The target is an SCP domain-containing protein from Rotaria: MTQTNIDRANYCAAPLTIDPNVTAIARNYAQYMCSTQNFSHSGNTYQGKPLGENLYYTWSSVPININTINGADPVTFWYNEYVYYNFSSPGFSYSAGHFTQLVWQATTVFGIAICCTPDSTACYVVANYYPAGNYLNQFAQNVLQPPCSG

The starting minibinder is: MNEEIQAVLELFRKMYKKAIKEGKSHKEVQKEMEEMRAAVEKKNPEMGYIMAQAINMVFDFEGEQ

Predicted structure:
């Protein structure tokens, strides 16, 4: 079970399926950020519609061993923003936006990829989600507060 | 909402805007912020983590859509 789906279960969301096309989009963009070393959102689409997107950047003065980066570390980093989300006032905030996309009820598929620079001092992670989350006025029904019924 | 994350976010957003106006690249600004985070983390791991979150939030801005 992926870390993404472990976290989603904590917030009453059905598991996502890993989609190979969405994964390829995420991989291409991670490689783009890796080569340019420019950390910014892609604006990528899938089937003519926006993708949700969580980005993660990490840097070290010593080479990062990609095999020691827990594949869950970036997902947990995004998830931990739950401490900043106010369930009594559903809505978008920059401090919780990675969490709300991660647990977005209506999202059904995702893809995730990593690229590290050749010297291994910087790594970029991209997760793309489809359908995209974080639409205004849809937070209450898409970001549910535990405990989960059923 | 955490007052600490909001204060760090405001600081880093101002730093980012100023640096870009001065002609620094995204990479230069990001590295400066990561160096600050690493230094703070040595003495205050909780604040270091909050700074790491803020750095990713500043550069990972998704817009208001």
């Amino acid at each position: 079970m992926t870390q993404t789906n472990i976290d989603r279960a904590n917030y009453c969301a059905a598991p996502l399926t890993i989609d190979p096309n969405v994964t390829a989009i995420a991989r291409n963009y991670a490689q783009y950020m890796c080569s340019t070393q420019n950390f910014s959102h892609s604006g990528n689409t899938y089937q003519g519609k926006p993708l949700g997107e969580n980005l993660y950047y990490t840097w070290s003065s010593v080479p990062i061993n990609i095999n020691t980066i827990n594949g869950a570390d970036p997902v947990t980093f995004w998830y931990n923003e739950y401490v900043y989300y106010n369930f009594s006032s559903p809505g978008f905030s920059y401090s919780a936006g990675h969490f709300t996309q991660l647990v977005w009820q209506a999202t059904t598929v995702f893809g995730i990829a990593i690229c590290c620079t050749p010297d291994s001092t910087a790594c970029y992670v991209v997760a793309n989600y489809y359908p995209a989350g974080n639409y205004l006025n849809q937070f209450a029904q898409n970001v549910l507060q535990p405990p989960c019924s059923g | 909402m955490n007052e600490e994350i909001q204060a760090v976010l405001e600081l880093f957003r101002k730093m980012y805007k100023k640096a870009i106006k001065e002609g620094k690249s995204h990479k230069e600004v990001q590295k400066e912020m990561e160096e600050m985070r690493a230094a703070v983390e040595k003495k205050n791991p909780e604040m270091g983590y909050i700074m790491a979150q803020a750095i990713n939030m500043v550069f990972d801005f998704e817009g208001e859509q």

The site is rich in aromatic residues. On the target, Y56, Y57 and W59 lie in a strand, F77, Y84 and H98 in helices, and F39, H41 and Y94 in loops. The binder meets them with three helices, the third making most of the contacts. All structures and binding effects here are computed, and none was measured in a lab.

The first candidate pairs N56M with D60V in helix 3. With these swaps, affinity will probably fall. Binder N56 hydrogen-bonds to the backbone of target Y57, and binder D60 to target H41 and H98. Greasy side chains cannot replace those bonds, which may be why the complex no longer settles into a reliable pose. The starting sequence remains the working design.

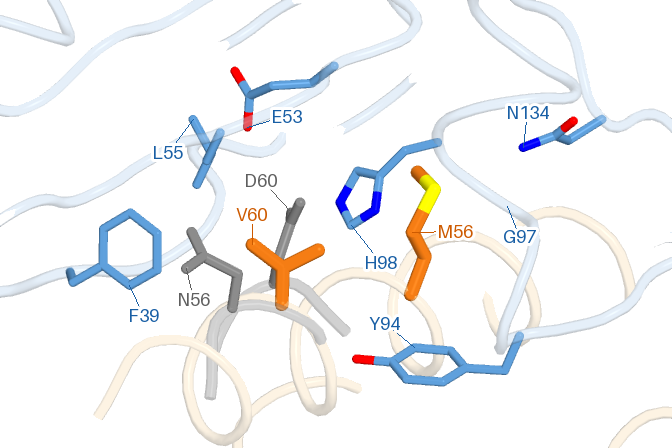
N56M and D60V near target F39, L55, Y94 and H98, with old side chains gray, new ones orange and target residues blue. Dashes in these pictures mark polar contacts in a single prediction; only those that persist from model to model count as bonds in the text.

E62L, in the binder's tail: predicted binding is level with the working design. Neither glutamate nor leucine holds a lasting contact with the target, so there seems to be little at stake. E62 stays.

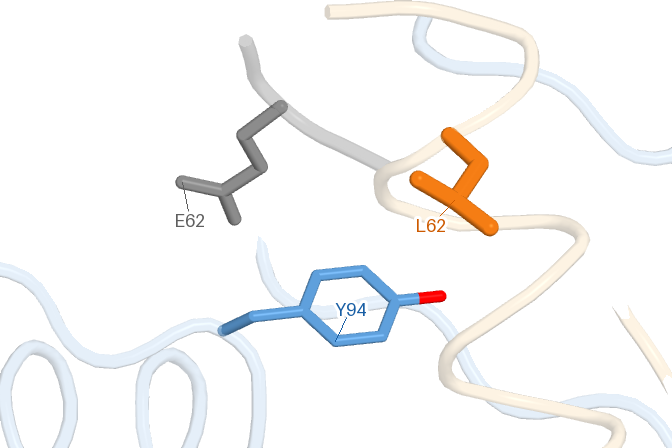
E62L near target Y94, with the old binder overlaid on the new pose.

The A52H variant's affinity is estimated to be higher than the working design's. Alanine at this helix 3 position reaches only target F77. Histidine keeps that contact, extends to Y56 and T58, and hydrogen-bonds to the backbone of Y57. A ring that can both pack and bond plausibly suits a strand edge flanked by aromatics. H52 is carried forward.

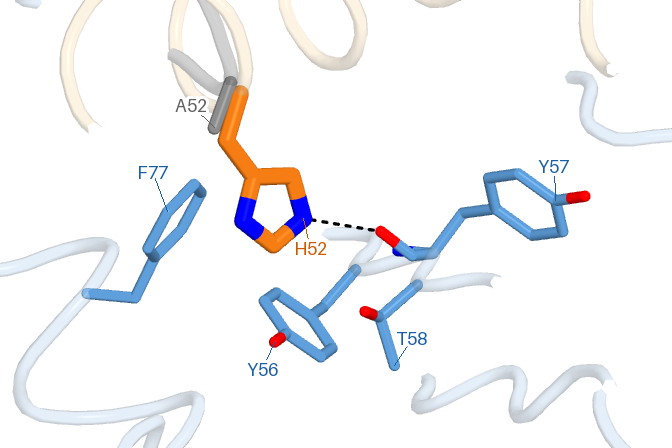
A52H with target Y56, Y57, T58 and F77.

With I5S in helix 1, affinity will probably drop sharply. Isoleucine rests against target Y84, and the serine variant has no dependable docked arrangement. A small polar group is presumably a poor substitute for a branched hydrocarbon against that ring. I5 stays.

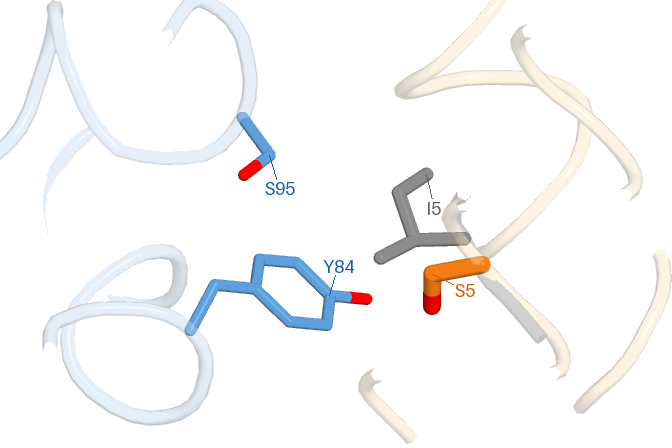
I5S beside target Y84 and S95, with the variant overlaid on the earlier pose.

A38E in helix 2: predicted binding goes up. Alanine has no persistent partner, whereas glutamate lies against target W59 and S61 and hydrogen-bonds to both the side chain and backbone of S61. The extra reach appears to recruit a polar loop at the edge of the site. E38 joins the working design.

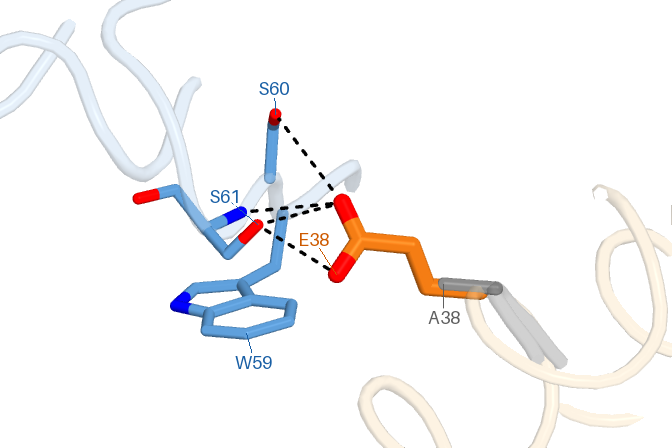
A38E with target W59, S60 and S61.

The affinity of the variant with E35W and Q53L is estimated to be far lower. Binder E35 lies against target W59, while binder Q53 sits on F77 and Y84 and hydrogen-bonds to the latter. Tryptophan adds bulk and leucine cannot make that bond, but the new pose is too uncertain to show which matters. Both are discarded.

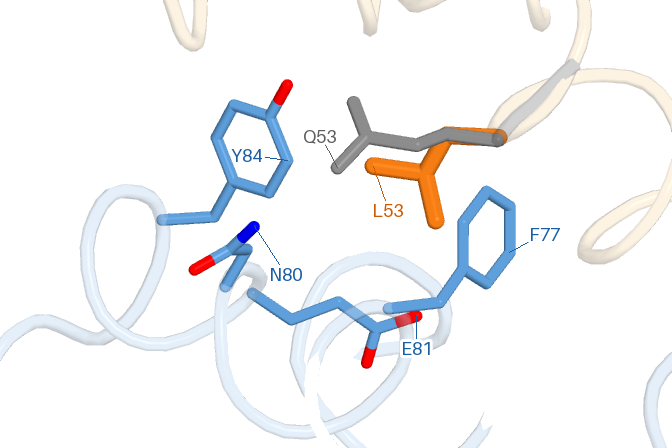
Q53L near target F77, N80, E81 and Y84, with the variant overlaid on the earlier pose.

Given M57I and D60E in helix 3, affinity will probably rise. Methionine touches target E81, Y84, Y94 and S95, and isoleucine keeps only Y94. Glutamate preserves aspartate's hydrogen bonds to target H41 and H98 and adds packing on L55 and H98. The longer acid may fit between the histidines better, though the two swaps cannot be credited separately. Both are kept.

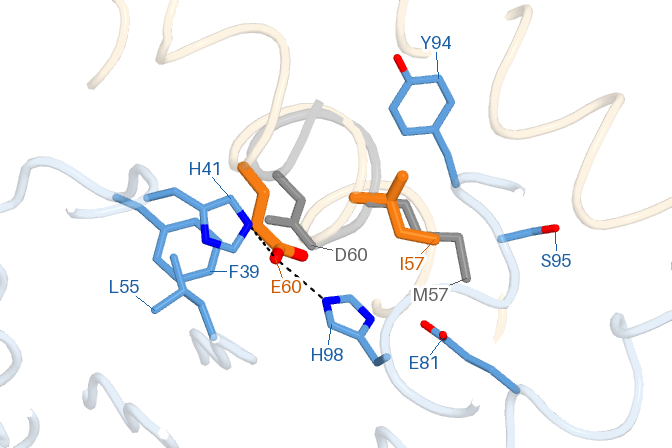
M57I and D60E among target F39, H41, L55, E81, Y94, S95 and H98.

E64N in the tail: no real change in predicted binding. Glutamate leans on target H41 and bonds to its backbone, while asparagine only grazes S40. That bond seems to be worth little, and the swap is not adopted.

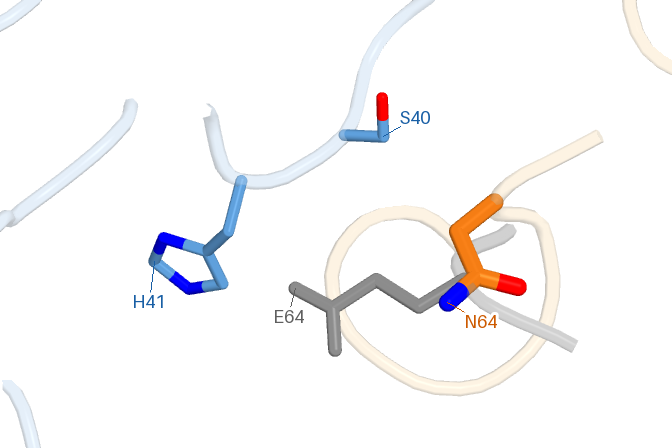
E64N beside target S40 and H41.

The variant combining F59L and E64L is estimated to bind more tightly than the working design. In helix 3, phenylalanine merely brushes target F39, while leucine settles against F39 and Y57. Binder L64 still contacts target H41, without the hydrogen bond, and binder Q30 gains bonds to the backbone of target Q37 and F39. The smaller residue at 59 may let the helices seat better, but either swap could be responsible. Both go forward.

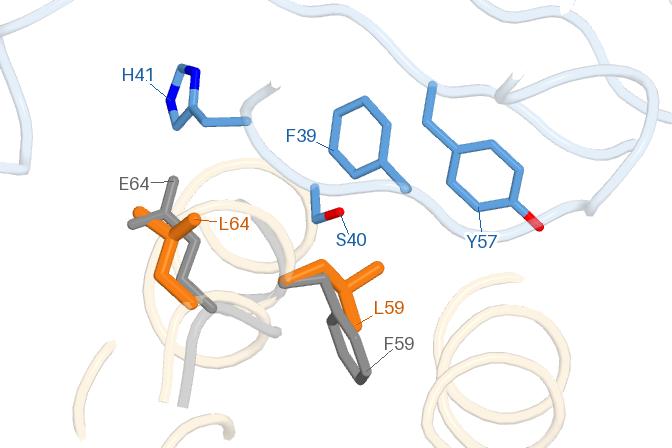
F59L and E64L with target F39, S40, H41 and Y57.

With E34S in helix 2, affinity will probably increase. Glutamate contacts target Y57 and W59 and bonds to the W59 backbone, whereas serine only sits against W59. Those local losses don't explain a gain. Elsewhere, binder F61 picks up target H41 and binder L64 picks up Y94, so a small residue may allow a better overall fit. S34 is kept.

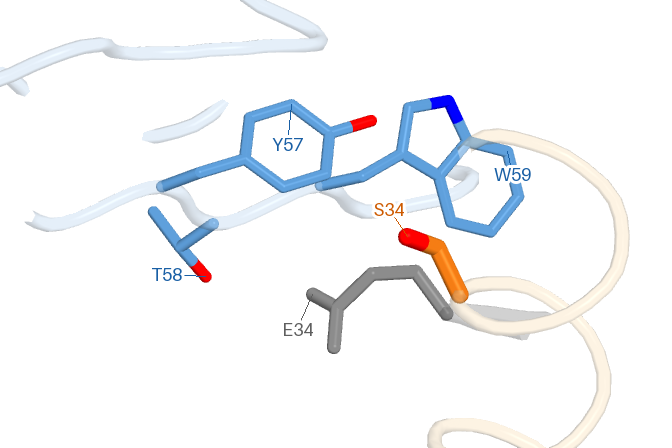
E34S next to target Y57, T58 and W59.

S34N with F61Y: predicted binding goes down. Asparagine still touches target W59, but binder E38 loses its packing there. At the end of helix 3, tyrosine keeps phenylalanine's contact with target Y94 and loses H41, while binder L64 comes off Y94. Added bulk at either position might shift the fit. Neither is retained.

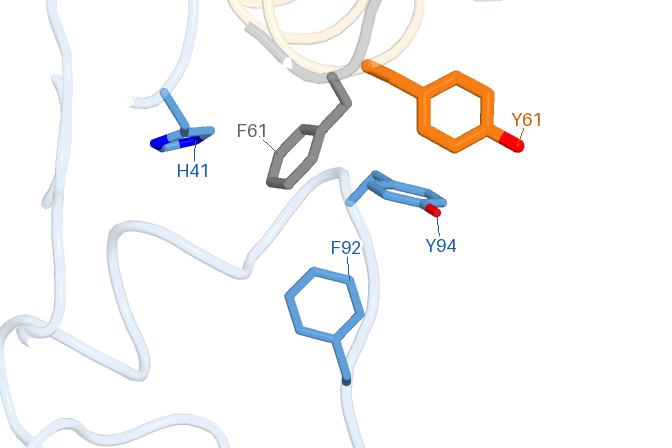
F61Y with target H41, F92 and Y94.

The E38A revertant's affinity is estimated to be close to the working design's. Alanine gives up the bonds to target S61 but now touches W59 itself. The glutamate's earlier advantage apparently depends on its surroundings, which have since changed. E38 stays.

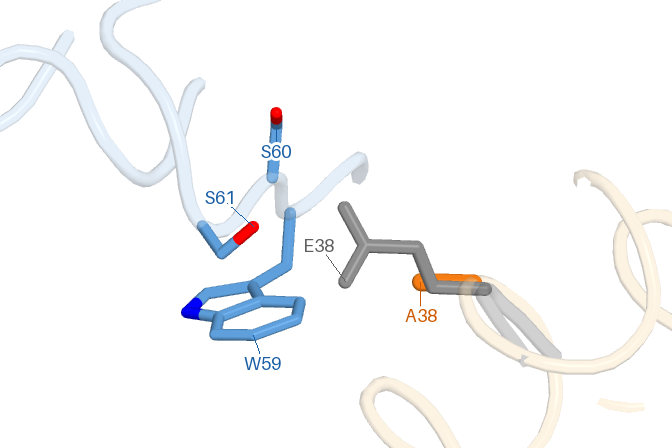
E38A with target W59, S60 and S61.

Given I5D and Q53L, affinity will probably decrease. Aspartate stays on target Y84 and hydrogen-bonds to it, but loses isoleucine's contact with S95, and binder Q6 loses its bond there too. Leucine lies on target F77, E81 and Y84 without glutamine's hydrogen bond. A charge replacing a hydrophobic contact and a lost polar link could each be costly. Both are dropped.

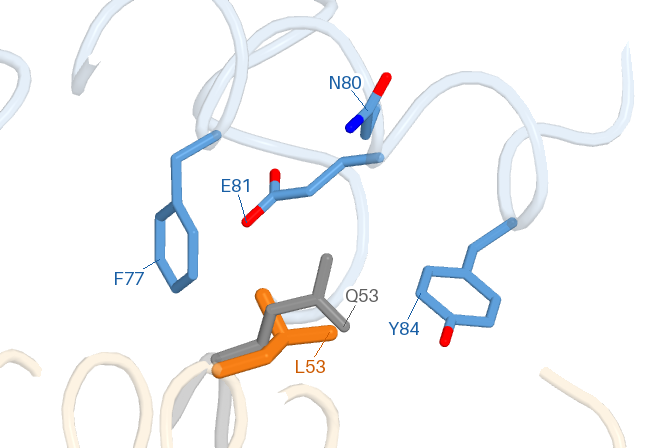
Q53L among target F77, N80, E81 and Y84.

I57V: predicted binding is flat. Valine meets target Y94 just as isoleucine does, suggesting that either branched side chain is enough. The working design keeps I57.

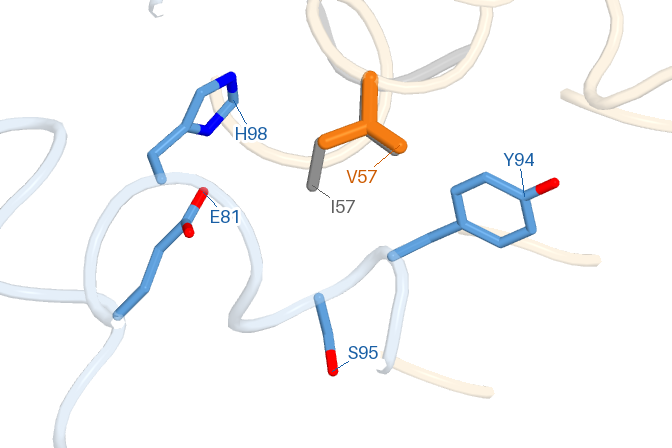
I57V near target E81, Y94, S95 and H98.

The variant with H52F and L59V is estimated to have much lower affinity. Phenylalanine covers the same target residues as histidine, Y56, T58 and F77, but cannot bond to the Y57 backbone. Valine still touches target F39, while binder H26 and Q30 lose hydrogen bonds to the target around that loop. The missing strand bond is a reasonable suspect, although the shorter residue at 59 may contribute. Both are set aside.

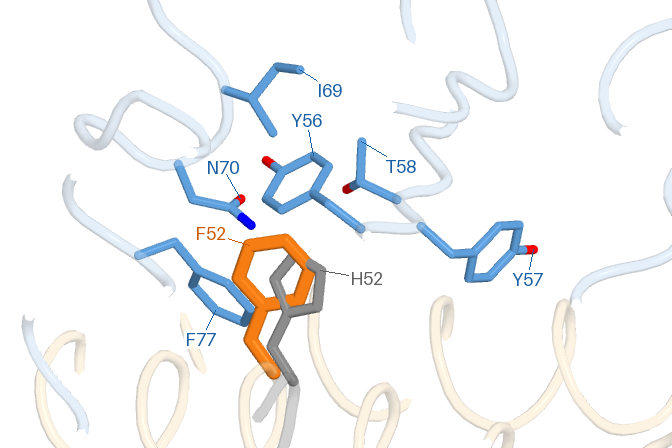
H52F with target Y56, Y57, T58 and F77.

With I5H, affinity will probably decline. Histidine contacts target Y84 and adds a hydrogen bond to S95, yet binder K27, F61 and L64 each lose a contact while others form. Together with the serine and aspartate variants, this suggests that position 5 prefers nonpolar packing to a hydrogen bond. I5 remains.

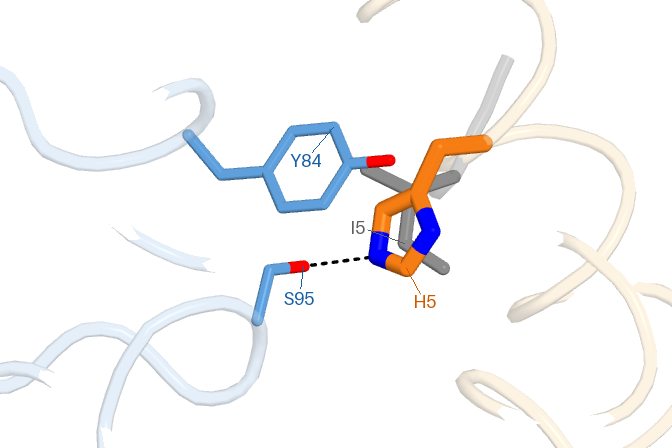
I5H beside target Y84 and S95.

N2L, at the start of helix 1: predicted binding holds steady. Asparagine only skims target Y84 and S95, and leucine packs properly on Y84. Binder Q6 and Q30 each lose a hydrogen bond, however, perhaps cancelling the benefit. N2 stays.

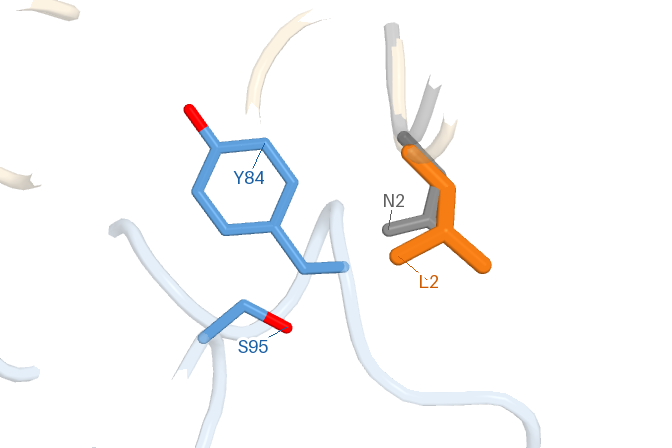
N2L near target Y84 and S95.

The affinity with F61Y alone is estimated to be about the same as the working design's. This time tyrosine keeps both of phenylalanine's partners, target H41 and Y94. The hydroxyl seems tolerated, so the earlier loss with S34N points to the asparagine or to the combination. F61 stays.

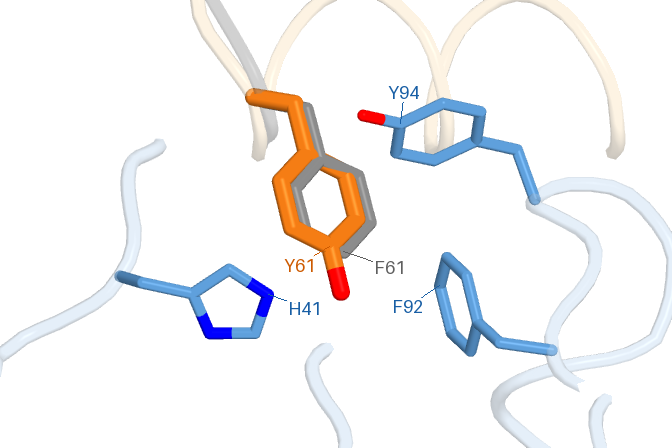
F61Y with target H41, F92 and Y94.

The best design carries E34S, A38E, A52H, M57I, F59L, D60E and E64L. It is predicted to bind far better than the start, with a confidently modelled interface: MNEEIQAVLELFRKMYKKAIKEGKSHKEVQKEMSEMREAVEKKNPEMGYIMHQAINIVLEFEGLQ

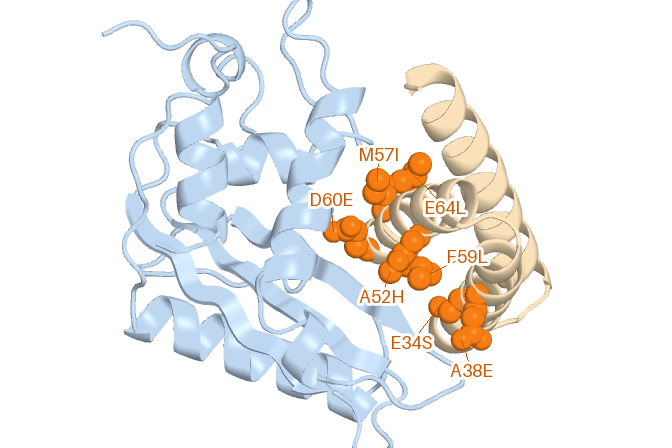
The final complex, with the target pale blue, the binder pale orange and side chains that differ from the start as orange spheres.

For this target, the predictions favor a helix 3 that mixes packing with well-placed hydrogen bonds. Binder H52 and N56 bond to the backbone of target Y57, Q53 to Y84, and E60 to H41 and H98. Every candidate that made one of these binder positions nonpolar is predicted to bind worse, though each carried a second swap. Around them, the models favor leucine at 59 against target F39, isoleucine or valine at 57 against Y94, and phenylalanine or tyrosine at 61 between H41 and Y94.

On the other helices, the predictions favor isoleucine at binder position 5 against target Y84 and a small serine at 34 beside target W59. Glutamate at 38 can reach target S61 but looks optional in the later design, and binder positions 2, 62 and 64 appear forgiving. The main things to avoid are a polar residue at 5 and trading the hydrogen bonds of helix 3 for hydrophobic contact alone.